Side-chain recognition between an antibody and a Gp16 family protein

A surface that mixes arginines and lysines with exposed hydrocarbon and polar groups poses a double problem: a partner must cover the nonpolar parts while compensating each polar group it strips of water. An antibody Fv faced such a site on a Gp16 family phage-associated protein from Burkholderiaceae. All structures and binding outcomes here were computed, and none was measured in an assay.

The target sequence was: MALKTLEEVRAEFDRCGVSVSSWAVKHGIPRNIVNGVLQGRLKGKRGHAHNAAVLLGLKDGVVNREEAREPDLCEVLPAREG

The starting heavy and light chains were: VH: QVQLQESGPGLVKPSETLSLTCTVSGFSVSDYDWHWVRQAPGKGLEWLGVIFDLEDTEYNTPFTSRLTISVDTSKNQFSLKLSSVTAADTAVYYCARADDFVIDHWGQGTLVTVSS VL: EIVLTQSPDFQSVTPKEKVTITCRASQSVGRFLHWYQQKPDQSPKLLIKHASTLESGIPSRFSGSGSGTDFTLTINSLEAEDAATYYCQQLFDSPFTFGQGTKLEIK

In silico complex, binder last:
């Protein structure tokens, strides 16, 4: 799978209407860590930042949790049916 | 065994800088996140800030302009500097270790009194 | 900023009774809610991590439950040594705030 840029990931949050807080709760990652990764402040070398970077599609790697890397944020939360 | 020990002056004059050091034994400061927490006499716990990944800091809002947390890996220590202190900064100061976003070890605490 | 509100502020209890302390967060903290015990003139001690996981060495009469915004610390059969102030803390988002504390005294 092709890695995403930070800009692409941020745009996906906006497009899907997914809050960083709800994404963070779902994946068991502190919100300040997810924000740090999205701002480019945290490189995602290890721990929660690494897991966030992999799950968001910013980095190729292995998450030590049950959930696999997600290819698209909209698949995390069901879209509203029109 | 993990041990955390605060050290520094117990008396600081108003407007000066409060400076504390936490000496860590049993583990490397490089491997964990390091917090400072304080407790004014008879009051609850107040979170001050954290340093993680040796350089990333987060400070509680009232302290962002006066608080600095830093790490010295060569001495296996981390430190707190709080500038422009007043009597309201009189408290017991705790250093603390966190792993997986939970504080699991606390120092003994050191009372710092701000008084003329 | 996430505010943690504990209830009650103070409780006087008889040994062997069940004690329940609550912590309500102003917004979801997921499972990043932890409970600490602080006896007079001592450092805080971790009791429960990540809402419900008992820390090693803590007696099994302590338990934690909840997620999101509503959390509970339970002491199933209070011992005299449990007289202390109890705090919740969230490490979900900075600033990593504490609740105001709940003081337990033994009758």

Numbering is sequential along each chain. Antibody residues are marked heavy or light, and all others belong to the target. Each variant was made from, and compared with, the current lead, initially the starting design.

The first replacement was light Phe96 to Leu, where the ring had rested against target Asn32. Predicted binding worsened sharply. The variant could not be placed reliably on the target, so its contacts were unknown. A flat ring probably supported the asparagine in a way that the smaller, branched leucine could not.

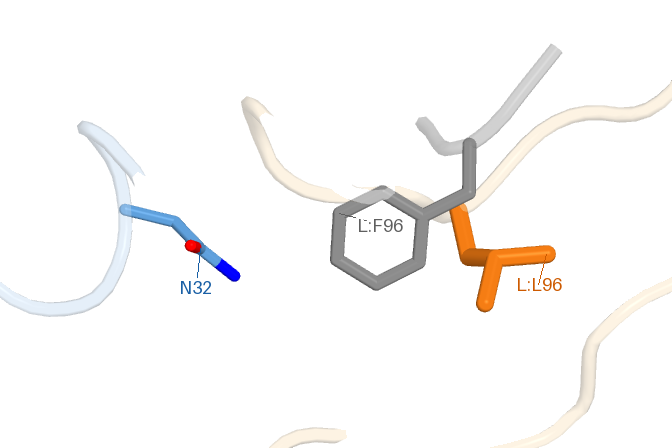
Light Phe96 to Leu beside target Asn32, with the old side chain gray, the new one orange and the target's residues blue. These views use one predicted model apiece and draw its polar contacts as dashes; some don't hold up in repeat predictions, and the text doesn't count them.

Light Ser94, which only grazed Asn32, was changed to Asn. This variant showed improved binding in the model and became the current lead. The new amide also only grazed Asn32, but heavy Glu58 now packed against that residue, suggesting an indirect benefit from a small adjustment of the interface.

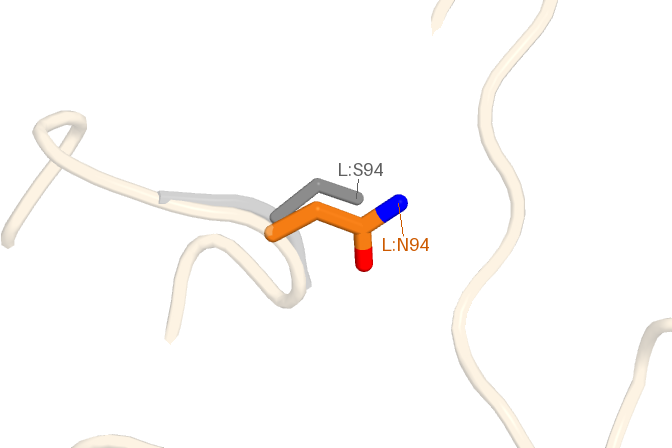
Light Ser94 to Asn, with no target residue near enough to be drawn.

Light Asp93 to Val replaced a side chain that lay against Arg31, formed a salt bridge with it and accepted a hydrogen bond from the Asn32 backbone. Predicted affinity was severely compromised, and no dependable binding geometry emerged. Valine can supply neither polar interaction, which probably explained the loss.

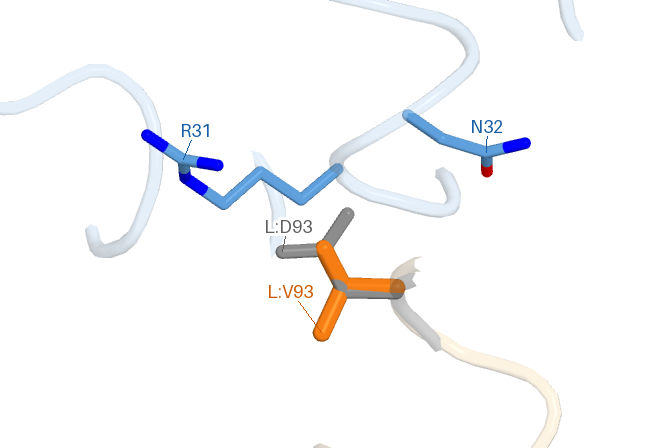
Light Asp93 to Val, overlaid on the earlier design's pose, with target Arg31 and Asn32.

Light Phe32 to Leu altered a ring that spanned Gly28, Ile29, Pro30 and His48. On this prediction, the replacement would make binding weaker. Leucine retained only the contact with Pro30, so hydrophobicity alone seemed insufficient where the ring had covered a broad patch.

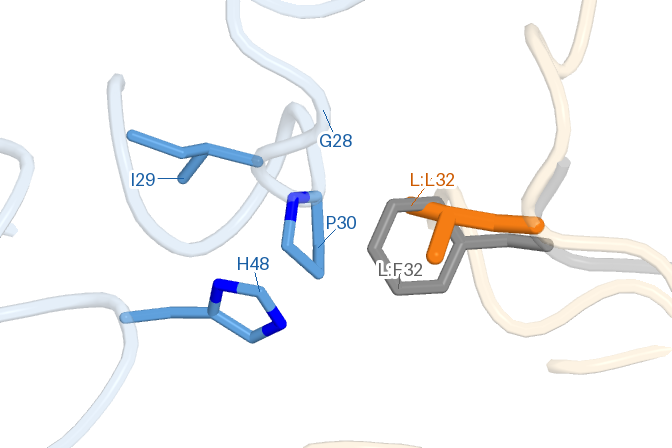
Light Phe32 to Leu with target Gly28, Ile29, Pro30 and His48.

Light Ser28, in marginal contact with Val25 on a target helix, was changed to Leu. Carrying this replacement, the modelled complex appeared about as stable as the current lead. Leucine packed against Val25, while light Phe32 lost contact with His48. The gain and loss may have cancelled, and serine was kept.

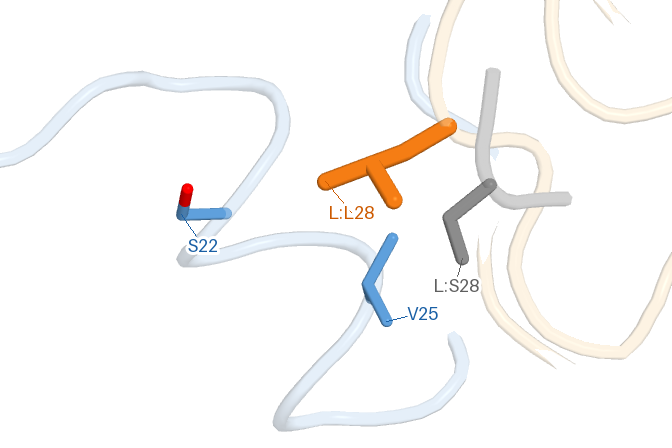
Light Ser28 to Leu with target Ser22 and Val25.

Heavy Glu58 to Leu and light Phe32 to Glu were made together. The glutamate had packed against Asn32, hydrogen-bonded to it and paired with Arg41, while the ring had covered Gly28 through Pro30 and His48. Following these replacements, predicted binding was greatly reduced, with no trustworthy placement of the antibody. Removing a charge from polar partners and adding one at a largely nonpolar patch could both have been costly, but this variant did not separate them.

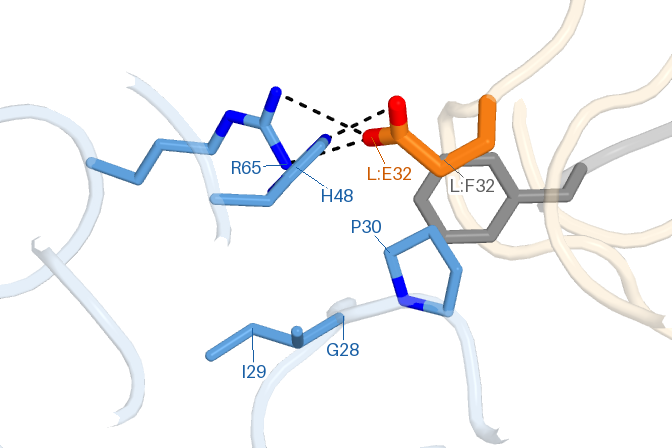
Light Phe32 to Glu with target Gly28, Ile29, Pro30, His48 and Arg65.

Light Phe92 to Tyr added a hydroxyl to a residue that nestled against Ala24, Val25, Pro30 and Arg31 and shared a backbone hydrogen bond with Arg31. Computed binding worsened greatly, and the arrangement of the complex became uncertain. The ring's tip may have had no room for a hydroxyl, or no partner to replace the water that group would give up.

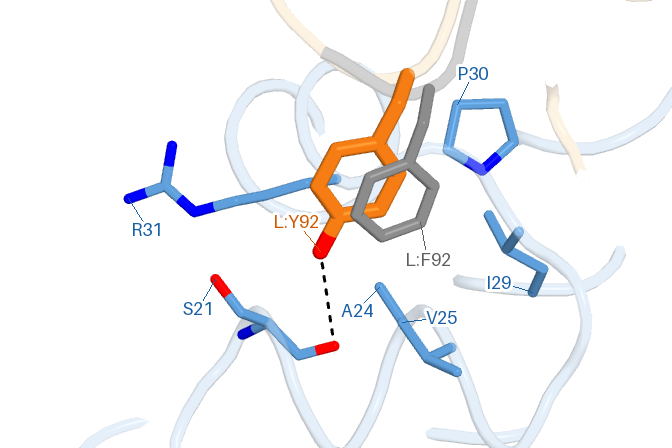
Light Phe92 to Tyr with target Ser21, Ala24, Val25, Ile29, Pro30 and Arg31.

Light Phe32 to Met exchanged the ring over Gly28, Ile29, Pro30 and His48 for a flexible thioether. The variant showed reduced binding in the calculation. Methionine reached all of these except His48. Elsewhere, light Phe92 traded Pro30 for Ser21, and heavy Asp100 gained packing against His48. Reach evidently did not suffice, and the flatness and rigidity of phenylalanine probably mattered too.

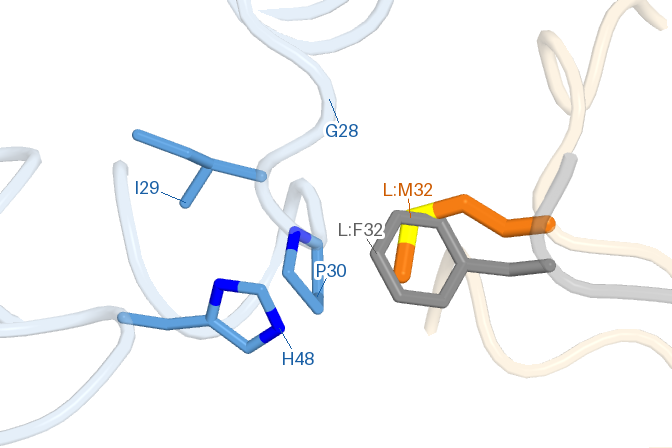
Light Phe32 to Met with target Gly28, Ile29, Pro30 and His48.

Heavy Glu58 to Leu was then made alone, removing the carboxylate that engaged Asn32 and Arg41. Expected affinity was badly compromised, and no reliable complex was obtained. This replacement was thus sufficient for a large loss without any change at light Phe32, presumably because leucine, though similar in size, offers no hydrogen bond acceptor or charge.

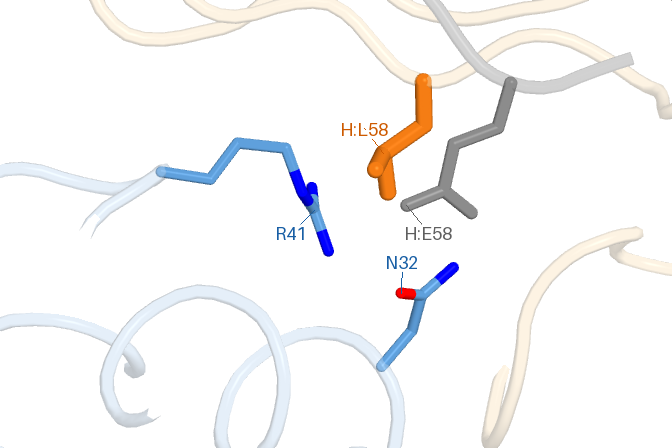
Heavy Glu58 to Leu with target Asn32 and Arg41.

Heavy Phe52 to Thr shortened a side chain that, in the current lead, merely brushed Asn32. The prediction was for weaker binding. Threonine made no persistent target contact, and the salt bridge from heavy Glu58 to Arg41 disappeared. The ring's slight direct contact explained little, though its bulk may have helped to position neighbouring side chains.

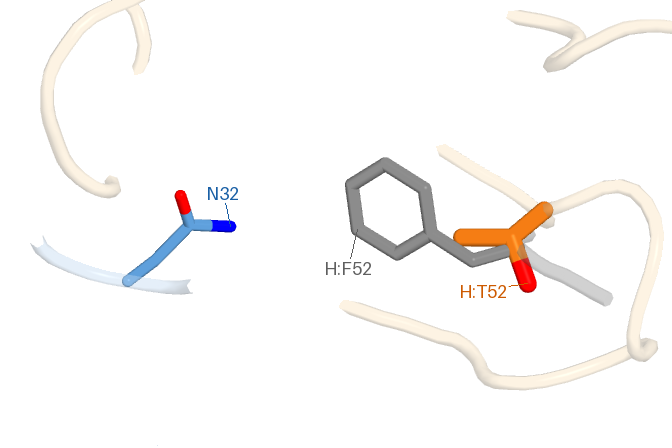
Heavy Phe52 to Thr with target Asn32.

Heavy Asp56 to Tyr replaced a residue that lay against Arg41 and Leu42 and formed a salt bridge with the arginine. With tyrosine, the modelled complex appeared more stable, and this variant became the current lead. The ring packed against Leu42 alone. Covering that leucine with an aromatic surface was perhaps worth more than an ion pair that had to compete with water.

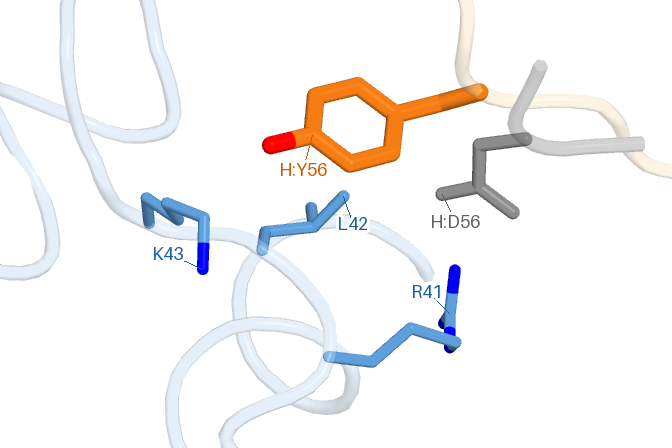
Heavy Asp56 to Tyr with target Arg41, Leu42 and Lys43.

Light Leu91, which scarcely reached Pro30, was changed to its isomer Ile. Following this replacement, predicted binding was greatly reduced. Isoleucine touched Pro30 just as lightly, but heavy Phe101 lost its packing against Pro30 and His48, and heavy Asp100 exchanged its hydrogen bond to His48 for simple packing. The altered shape seemed to act indirectly, by disturbing the heavy chain's third binding loop.

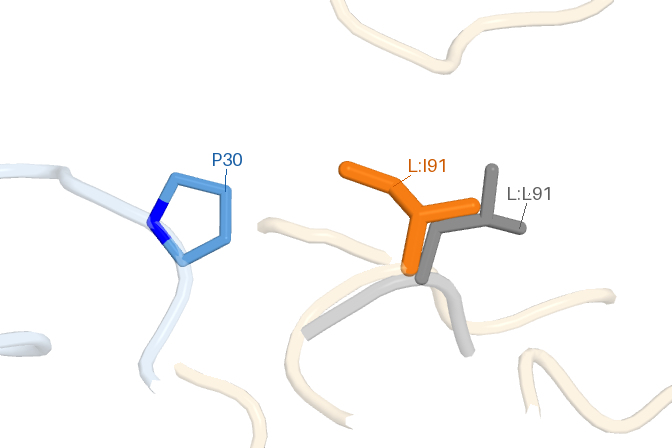
Light Leu91 to Ile with target Pro30.

Heavy Val29 to Ile was combined with heavy Glu58 to Leu. The valine had made no lasting target contact, whereas the glutamate held Asn32 and Arg41. Computed binding with the pair worsened sharply, leaving no credible bound geometry. Loss of the glutamate had been similarly damaging alone and was the likely cause, while the isoleucine's effect remained unknown.

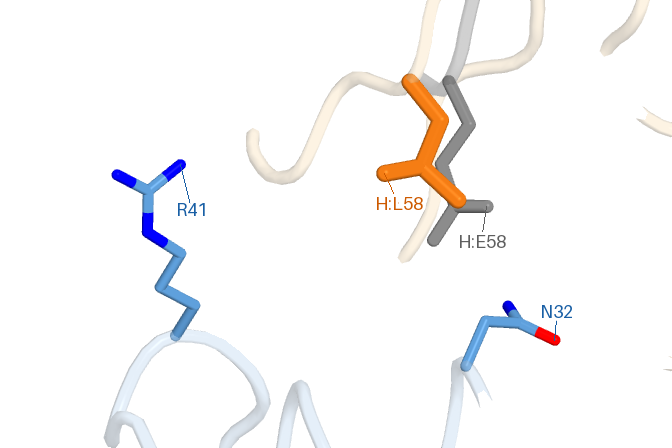
Heavy Glu58 to Leu, one of the paired replacements, with target Asn32 and Arg41.

Light Gly30 to Pro accompanied light Asp93 to Ser. The glycine had skimmed Val25, and the aspartate had engaged Arg31 and the Asn32 backbone. This variant showed much poorer predicted binding and could not be positioned with confidence. Serine, like valine before it, lacked the charge to pair with Arg31, but proline could also have strained its loop, so neither could be singled out.

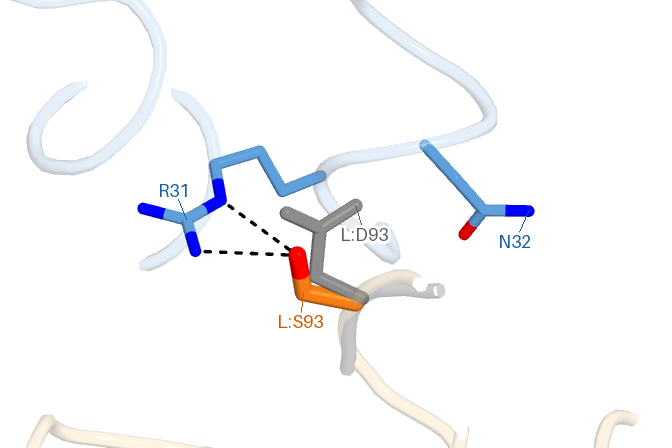
Light Asp93 to Ser with target Arg31 and Asn32.

Heavy Phe101 to Asn put a small amide in place of a ring that touched Pro30, Ile33 and His48. Predicted affinity improved, and the variant became the current lead. Asparagine kept the packing against Pro30 and Ile33 and added a hydrogen bond to Asn32, a plausible source of the gain. Heavy Asp100 now packed against His48, with a backbone hydrogen bond replacing its earlier one. Heavy Tyr56 gained contact with Arg41 as heavy Glu58 lost its salt bridge there, suggesting that the glutamate mattered chiefly for its hold on Asn32.

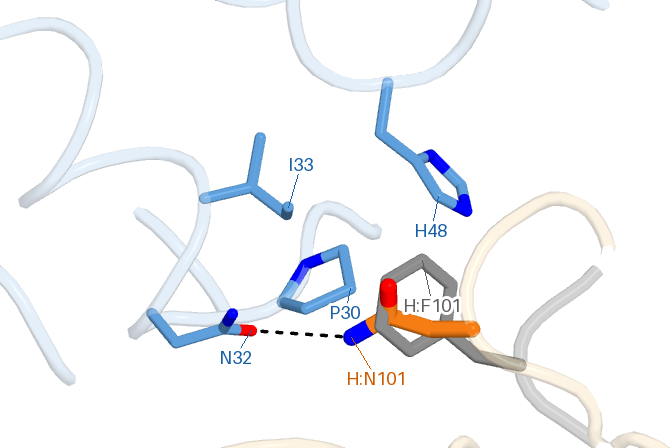
Heavy Phe101 to Asn with target Pro30, Asn32, Ile33 and His48.

Heavy Asp53 to Glu was paired with light Leu91 to Val. Both old residues made only glancing contacts, the aspartate with Leu42, Lys43 and Arg46, and the leucine with Pro30 and Asn32. On this prediction, the pair would make binding stronger, and both were kept. Glutamate packed against Leu42, Lys43 and Lys45 and hydrogen-bonded to the backbone of Lys43, Gly44 and Lys45. Valine's contacts stayed marginal, while His48 lost its backbone hydrogen bond with heavy Asp100 and its contact with light Phe32. An extra methylene plausibly brought the carboxylate within reach of the target loop, although neither replacement was tested alone.

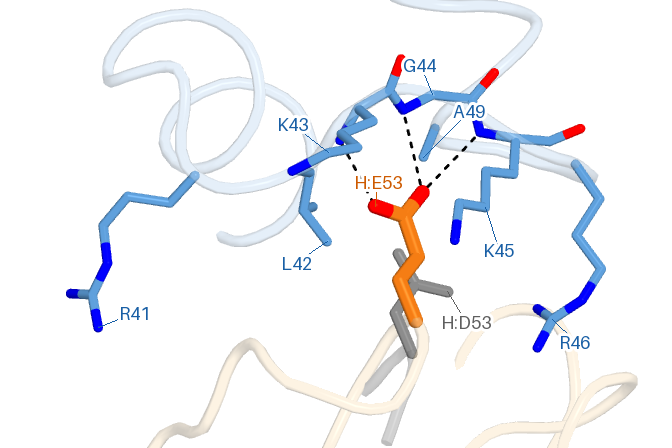
Heavy Asp53 to Glu with target Arg41 through Arg46 and Ala49.

That variant was the best overall and was predicted to bind far better than the start, with a confidently modelled interface. It carried heavy Glu53, Tyr56 and Asn101 together with light Val91 and Asn94.

Its sequences were: VH: QVQLQESGPGLVKPSETLSLTCTVSGFSVSDYDWHWVRQAPGKGLEWLGVIFELEYTEYNTPFTSRLTISVDTSKNQFSLKLSSVTAADTAVYYCARADDNVIDHWGQGTLVTVSS VL: EIVLTQSPDFQSVTPKEKVTITCRASQSVGRFLHWYQQKPDQSPKLLIKHASTLESGIPSRFSGSGSGTDFTLTINSLEAEDAATYYCQQVFDNPFTFGQGTKLEIK

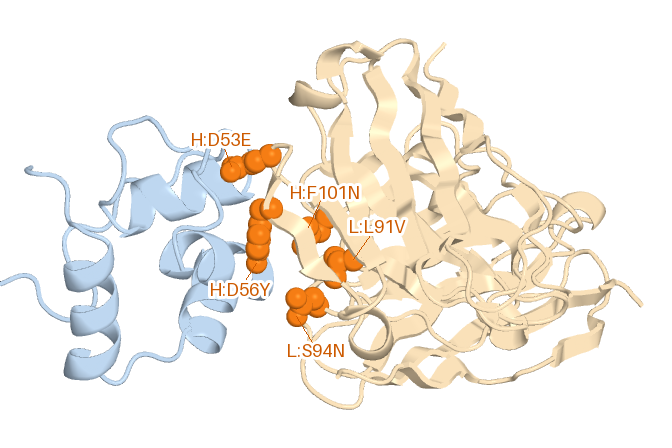
The whole final complex, with the target pale blue, the antibody pale orange and the side chains that differ from the start as orange spheres.

Taken together, the predictions favored a polar centre flanked by aromatic rings. At the centre, target Asn32 took hydrogen bonds from heavy Glu58 and heavy Asn101 and rested against light Phe96, while the carboxylate of light Asp93 engaged both its backbone and Arg31. The patch from Ala24 to Pro30 was best covered by phenylalanines at light positions 32 and 92. Along the basic loop, the favored design set heavy Phe52 and Tyr56 against Leu42 and extended heavy Glu53 to the backbone. Heavy Glu55 and heavy Asp33 paired with Lys43 and Arg46, respectively, though neither was varied.

The predictions disfavored removing the acids at heavy 58 and light 93, shrinking the rings at light 32, light 96 and heavy 52, and even such modest changes as tyrosine at light 92 or isoleucine at light 91. Added hydrophobic contact at light 28 brought no clear gain. They favored matching each side chain's shape, reach and hydrogen bonding to its immediate partner over adding negative charge or nonpolar surface everywhere.